Reading an antibody interface, one variant at a time

The starting design is an antibody Fv that sits against a polyhydroxyalkanoic acid system protein from Longimonas, possibly one domain of it. All structures and binding effects here are computed predictions, not laboratory measurements.

Target: MSTINLSQSHSMGTSGARTAVEKVADQLKQKLGADYHWEDDTLKFDGGGASGTIDVQPEEVRVEIELGMLLSAMKGTVKKQAQGYLDQYLK

Starting design: VH: QVQLQQSGAELVRAGSSVKMSCKASGYTFKYSSDNWVKQRPGQGLEWIGYIDTEDGSPSYNEKFKGKTTLTVDRSSSTAYMQLRSLTSEDAAVYFCARIELRDIWEIRTQKTSWGQGTTLTVSS VL: DIQMTQTTSSLSASLGDRVTISCRASQDVSNFLNWYQQKPDGTVKLLIYYASSLQSGVPSRFSGSGSGTDYSLTISNLEHEDIATYFCQQVASRKATFGGGTKLEIK

The two are predicted to dock like this:
């Protein structure tokens, strides 16, 4: 199983959370070469080694990540690091 | 550079179990996994599974689920693979390989080191 | 599963030659493709990762190329130590798979 699911509460409203999520997505673009785009309040990303969605709701962000072989082998660490980014950018 | 030293050749009776080891030494990056590969005589390579060296979480190729158990002992920097209910189809060379990343998000700049292999012979 | 095909199982060449070994995937692997060398004594090492990136310590006479479903390993200025079997591997999907290998012999 190579799917990671995370959620994080926030009090930023949908607009504030979209801004924070876009900062996370920009980090993924720089580090993995991942492209992203918005579909309504859901950010979709694809970096070849990982892909997924970030669904922005008024008080919560939900993240789903599909991992290729390289990151799947370190899935627990990937999950921990991704949660750390959510903690950093969502308040 | 990490070096991987695998345990010696094994001759084991069909129906029994075997546990082989892969000891890491030298400098290693913080993020790594130990991967196991099977090579039957005269054949190619087949991925068995991998284990996260930090939390010991294994993942298996479905073909080997039930046949294999992967573990790590962090205190000795040693990974283990156990094979159970041995048959002649299990006779092979088994490799461990460590994939390392400096940053979990920089998968394009990986390092991979291989052990020398452990030969398993199964007797009837 | 993604099937990896190396149609040439055995290849003969002379010292100093340039050889190219091909690998085809059954579907797009987006450059998540590795090349390995297995020496006659059985030892294995990574040569190329991400289709074209050279592993540290590997001689520059090795290079990788390709995209999509078609990939190649090129060895220039063959040396005796290059006698080996060469495997491709895709790491794009959760279940990595290997090509069948191409054995290189030097006349």

Numbering runs sequentially along each chain and follows no antibody scheme. Heavy-chain CDR-H3 lays Ile104, Trp105 and Ile107 on a largely hydrophobic helical surface that includes target Leu28, Leu32, Leu71, Val78 and Tyr85. Both chains close around the target stretch from Met69 to Met74, where light-chain Ser93 forms a backbone-to-backbone hydrogen bond with target Met69. Light-chain Phe32 rests on target Gly48 and Gly49. Each variant is compared with the working design, the best so far.

What is the expected affinity change for light-chain R94K?

Result: None to speak of. Arginine packs against target Ser2, and lysine against Met1 and Ser2. Both are long and positively charged, which may make them interchangeable here. Arginine stays.

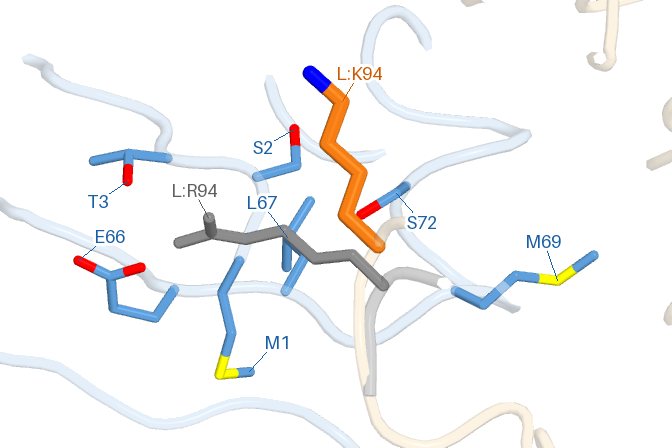
Light-chain R94K near target Met1 and Ser2, with the old side chain gray, the new one orange and target residues blue. Throughout, dashed lines are the polar contacts of just the one model drawn; the discussion ignores those that don't recur across predictions.

Does heavy-chain Y31F + W105M reduce affinity for the target?

Result: Yes, predicted affinity falls. Heavy-chain Tyr31 ordinarily hydrogen-bonds to target Gln81, while Trp105 spans target Leu28, Lys31, Leu32, Val78, Gln81 and Tyr85. The variant loses a hydroxyl and a broad ring, but has no reliable pose to show which matters. It is set aside.

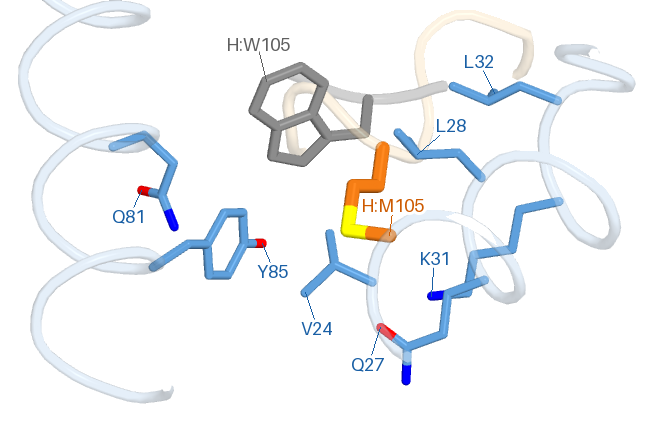
Heavy-chain W105M among target Leu28, Lys31, Leu32 and Tyr85.

Is binding impaired by heavy-chain L101V + R102P?

Result: No, it is preserved in the model. Valine packs on target Met74 as leucine does, and neither arginine nor proline at 102 touches the target consistently. The working design is unchanged.

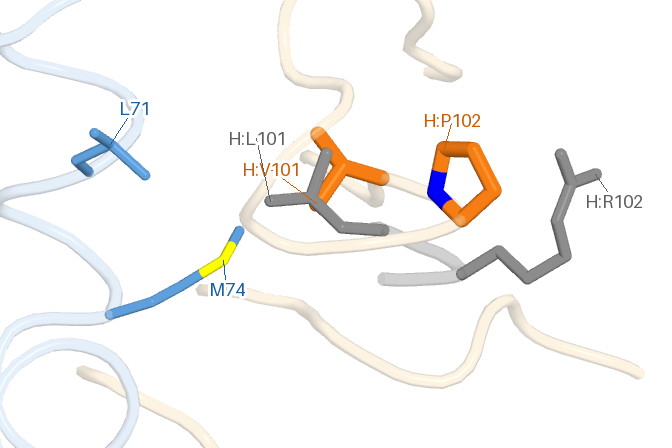
Heavy-chain L101V + R102P near target Leu71 and Met74.

Would heavy-chain I107V + light-chain S30Y make a stronger or a weaker binder?

Result: Stronger, by prediction. Valine keeps isoleucine's contacts with target Leu32 and Leu71 and adds Leu70. Tyrosine reaches target Gly47, whereas serine has no steady partner; a glycine's exposed backbone can suit a flat ring. Heavy-chain Arg108 also gains hydrogen bonds to the backbone of target Gln30 and Lys31. Both replacements enter the working design, their separate shares unknown.

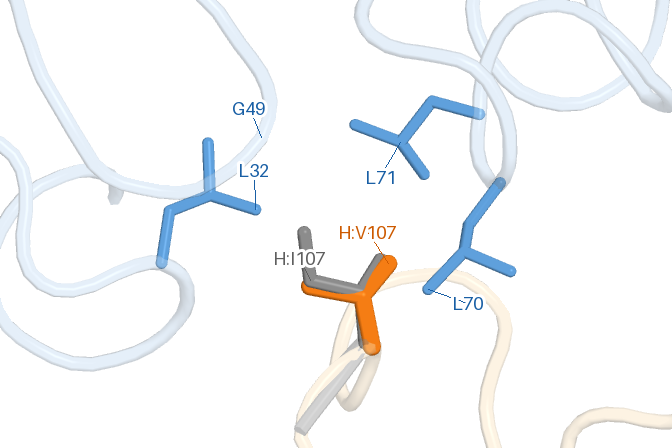
Heavy-chain I107V beside target Leu32, Leu70 and Leu71.

Does heavy-chain Y50T + light-chain A96N make the binder stick better?

Result: No, modelled binding stays roughly level. Tyrosine covers target Met69, Ser72 and Ala73, and threonine only Ala73. Asparagine keeps alanine's contact with target Met69. Light-chain Arg94 picks up target Ser72, perhaps offsetting the loss. Neither replacement is kept.

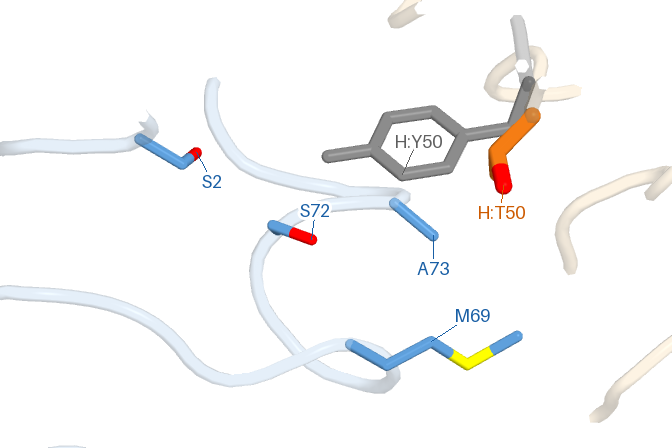
Heavy-chain Y50T near target Met69, Ser72 and Ala73.

What affinity change is expected from heavy-chain D55V + W105M + Q110M?

Result: A large predicted decrease. In the working design, heavy-chain Asp55 and Gln110 only graze the target, while Trp105 packs widely across its helices and hydrogen-bonds to target Gln81. The variant cannot be placed with confidence and is dropped. W105M appears in both this setback and an earlier one, making it a suspect, though it is never tested alone.

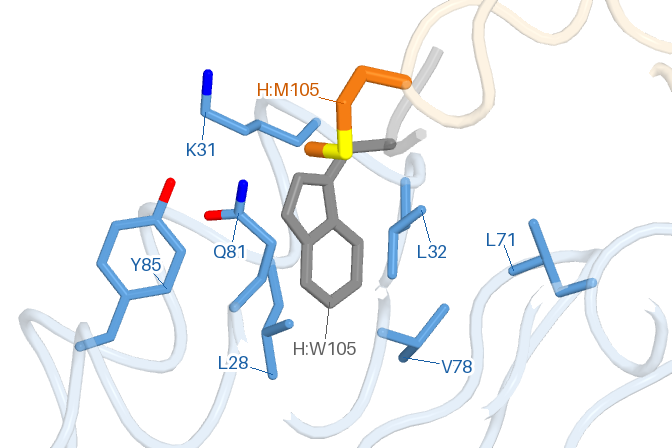
Heavy-chain W105M among target Leu28, Leu32, Val78, Gln81 and Tyr85.

Does heavy-chain L101P + light-chain Y30Q + S93D lower affinity?

Result: Yes, the computed drop is steep. The original residues touch target Met74, Gly47 and Met69, respectively. Proline could distort CDR-H3, glutamine lacks tyrosine's ring, and aspartate adds charge beside a backbone hydrogen bond. With no dependable pose, these remain possibilities. None is carried forward.

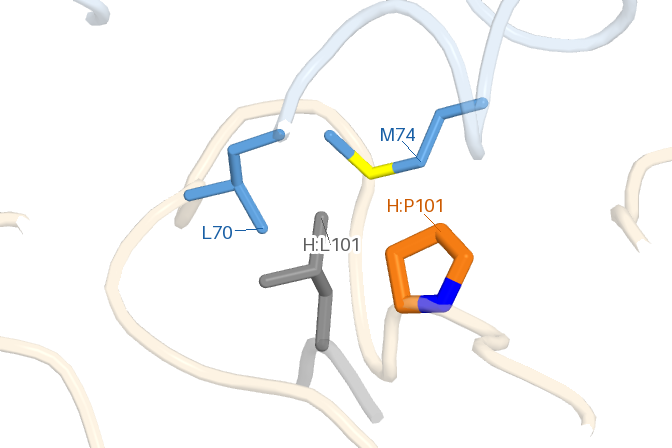
Heavy-chain L101P near target Leu70 and Met74.

Is binding impaired by heavy-chain Y50W + light-chain F32I + A92W?

Result: Yes, severely, the model suggests. Two tryptophans add bulk at positions bordering target Met69, while isoleucine removes the ring lying on target Gly48, Gly49 and Leu70. Crowding and lost packing are both plausible, but the pose is too uncertain to tell. The working design stands.

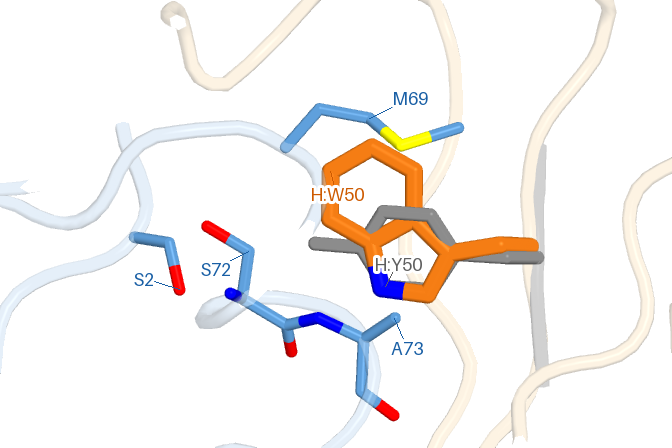
Heavy-chain Y50W, with the variant laid onto the earlier design's pose, near target Met69, Ser72 and Ala73.

Would heavy-chain Y31V + S32G be a stronger or a weaker candidate?

Result: Weaker, as modelled. Tyrosine packs on target Thr77, whereas valine meets Met74; position 32 barely reaches the target either way. Despite new contacts elsewhere, heavy-chain Ile99 loses target Met69 and Leu70, and heavy-chain Asp103 loses its salt bridge to target Lys31. A smaller, more flexible CDR-H1 may shift how the binder sits. The pair is discarded.

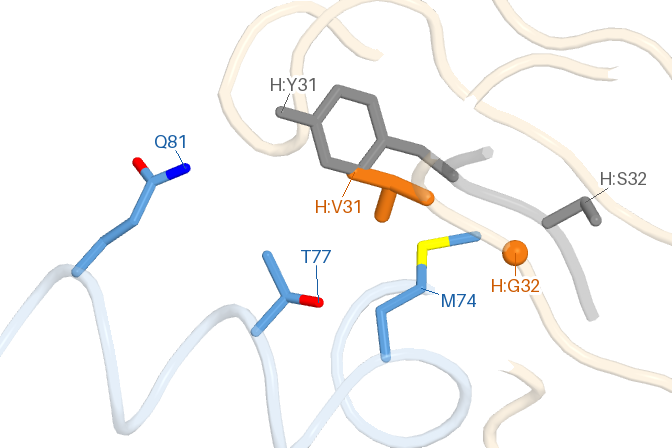
Heavy-chain Y31V + S32G near target Met74, Thr77 and Gln81.

Does light-chain R94W help the binder hold the target?

Result: Yes, predicted binding improves. Tryptophan packs on target Met1 and Ser2, as arginine does by now. Heavy-chain Ile104 gains target Leu71, while light-chain Tyr30 loses target Gly47. These contacts do not clearly explain the gain, but a broad ring may cover the methionine better than charged arginine or lysine. Trp94 joins the working design.

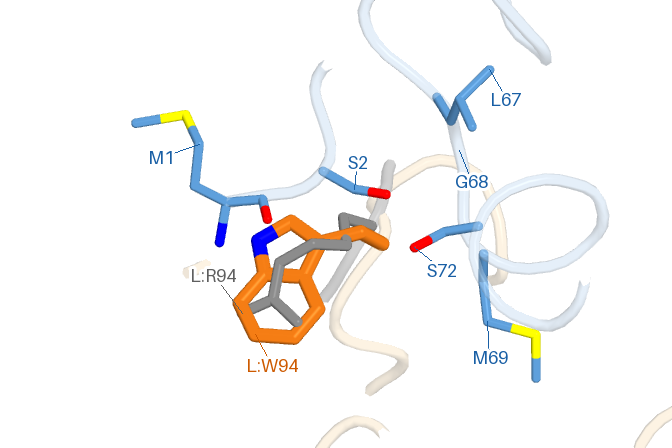
Light-chain R94W near target Met1, Ser2 and Met69.

What is the expected affinity change for heavy-chain D52N + D103S + light-chain A92K?

Result: A predicted increase. Aspartate at 52 packs on target Met74; asparagine, whose amide can donate a hydrogen bond, engages the backbone of target Ala73. Serine at 103 gives up the salt bridge to target Lys31. Lysine at 92 forms one with target Asp46, beyond alanine's reach. Nearby, heavy-chain Tyr50 switches its hydrogen bond from target Ser72 to Ser2, and heavy-chain Tyr31 loses its bond to target Gln81. All three replacements are adopted together.

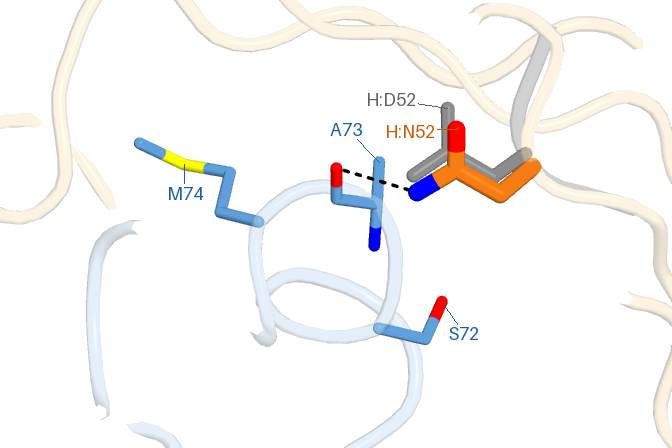
Heavy-chain D52N, with the old binder laid onto the new pose, beside target Ser72, Ala73 and Met74.

Does light-chain K92R reduce affinity for the target?

Result: Yes, computed affinity decreases. Both side chains form a salt bridge with target Asp46, so the contacts leave the loss unexplained. Arginine's wider tip may fit less comfortably. Lysine stays.

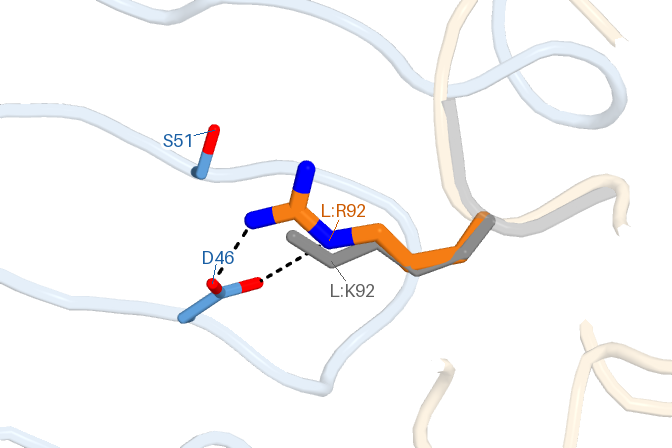
Light-chain K92R near target Asp46 and Ser51.

Is binding impaired by light-chain Y30G?

Result: Yes, it is predicted to suffer. Tyrosine now packs on target Asp46 and Gly47, while glycine makes no lasting contact. Heavy-chain Val107 gains target Gly48, but heavy-chain Trp105 loses its packing on target Gln81. This single replacement suggests that the ring helps seat the binder, and tyrosine remains.

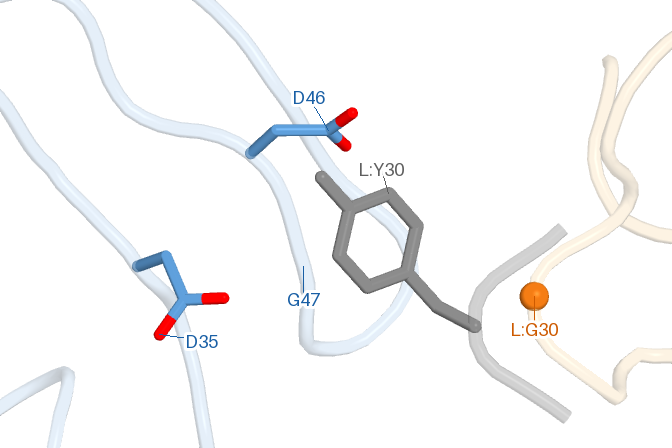
Light-chain Y30G near target Asp35, Asp46 and Gly47.

Would heavy-chain N52D + light-chain Y30S + W94R be a stronger or a weaker candidate?

Result: Much weaker, by prediction. All three restore starting residues. Aspartate loses the hydrogen bond to target Ala73, and serine loses the packing on target Asp46 and Gly47. Arginine only brushes target Met1 and Met69, whereas tryptophan packs on Met1 and Glu66. The losses probably add up, and the reversions are rejected.

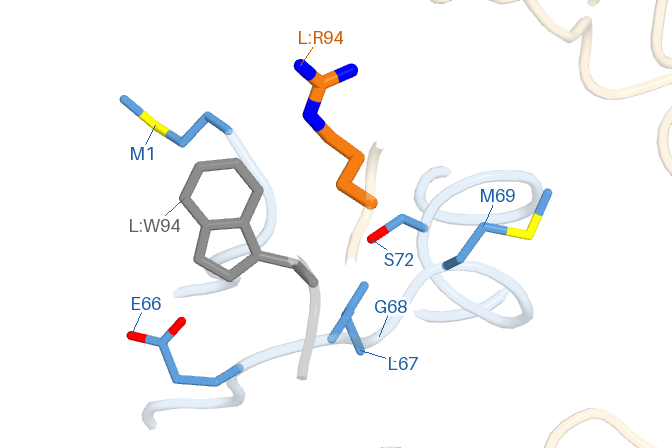
Light-chain W94R near target Met1, Glu66 and Met69.

Does heavy-chain L101F make the binder stick better?

Result: No, expected binding is about the same. Leucine touches target Leu70, Leu71 and Met74; phenylalanine keeps Leu70 and Met74. As valine suggested earlier, this site seems to accept hydrophobic side chains of different sizes. Leucine is retained.

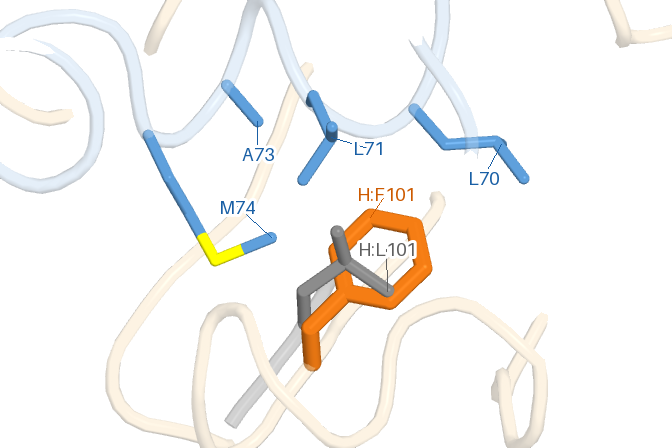
Heavy-chain L101F beside target Leu70, Leu71 and Met74.

What affinity change is expected from light-chain K92A?

Result: A predicted decrease. Alanine gives up the salt bridge to target Asp46 and merely skims Gly68 and Met69. This isolates lysine's contribution, which likely comes from that charge pairing. Lysine is kept.

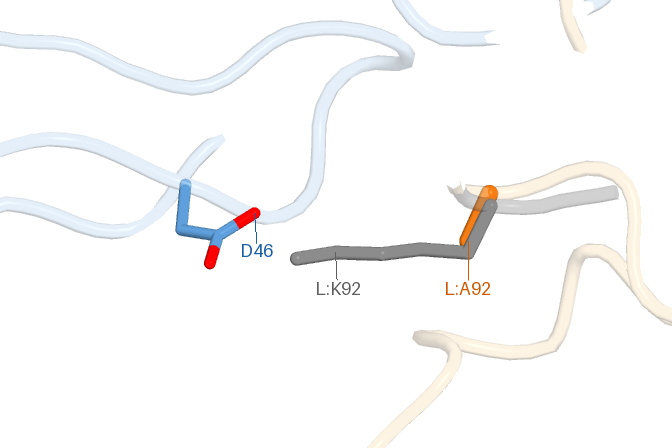
Light-chain K92A near target Asp46.

The best design overall carries heavy-chain D52N + D103S + I107V and light-chain S30Y + A92K + R94W. It is predicted to bind far better than the start, with a confidently modelled interface.

Final design: VH: QVQLQQSGAELVRAGSSVKMSCKASGYTFKYSSDNWVKQRPGQGLEWIGYINTEDGSPSYNEKFKGKTTLTVDRSSSTAYMQLRSLTSEDAAVYFCARIELRSIWEVRTQKTSWGQGTTLTVSS VL: DIQMTQTTSSLSASLGDRVTISCRASQDVYNFLNWYQQKPDGTVKLLIYYASSLQSGVPSRFSGSGSGTDYSLTISNLEHEDIATYFCQQVKSWKATFGGGTKLEIK

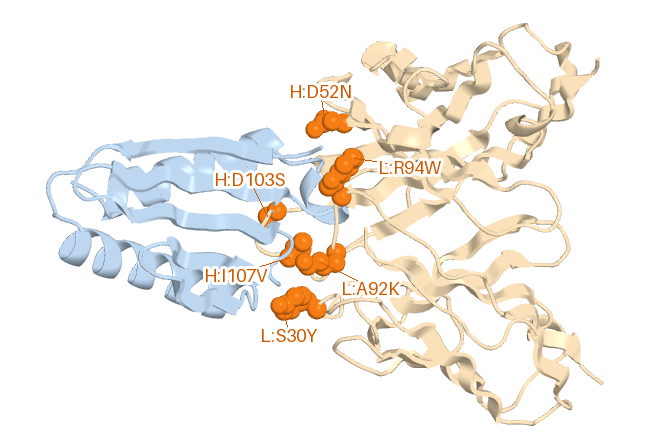
The whole final complex, with the target pale blue, the binder pale orange and side chains that differ from the start as orange spheres.

The predictions favor a hydrophobic core over target Met69, Leu70, Leu71 and Met74, supplied by heavy-chain Ile99, Leu101, Ile104 and Val107 and light-chain Phe32 and Val91, with some latitude in size at heavy-chain 101. Heavy-chain Trp105 extends that core across the helices. The preferred model also pairs light-chain Ser93 with the backbone of target Met69, and heavy-chain Asn52 with that of target Ala73.

The clearest preferences, each tested alone, lie in the light chain: tyrosine at 30 over target Asp46 and Gly47, lysine at 92 to pair with Asp46, and tryptophan at 94 against target Met1. The predictions argue against glycine at 30, arginine or alanine at 92, and a return to arginine at 94. Less certainly, since these changes come only in combinations, they discourage shrinking heavy-chain Tyr31 or Trp105, placing proline at heavy-chain 101, and crowding target Met69 with tryptophans at heavy-chain 50 and light-chain 92.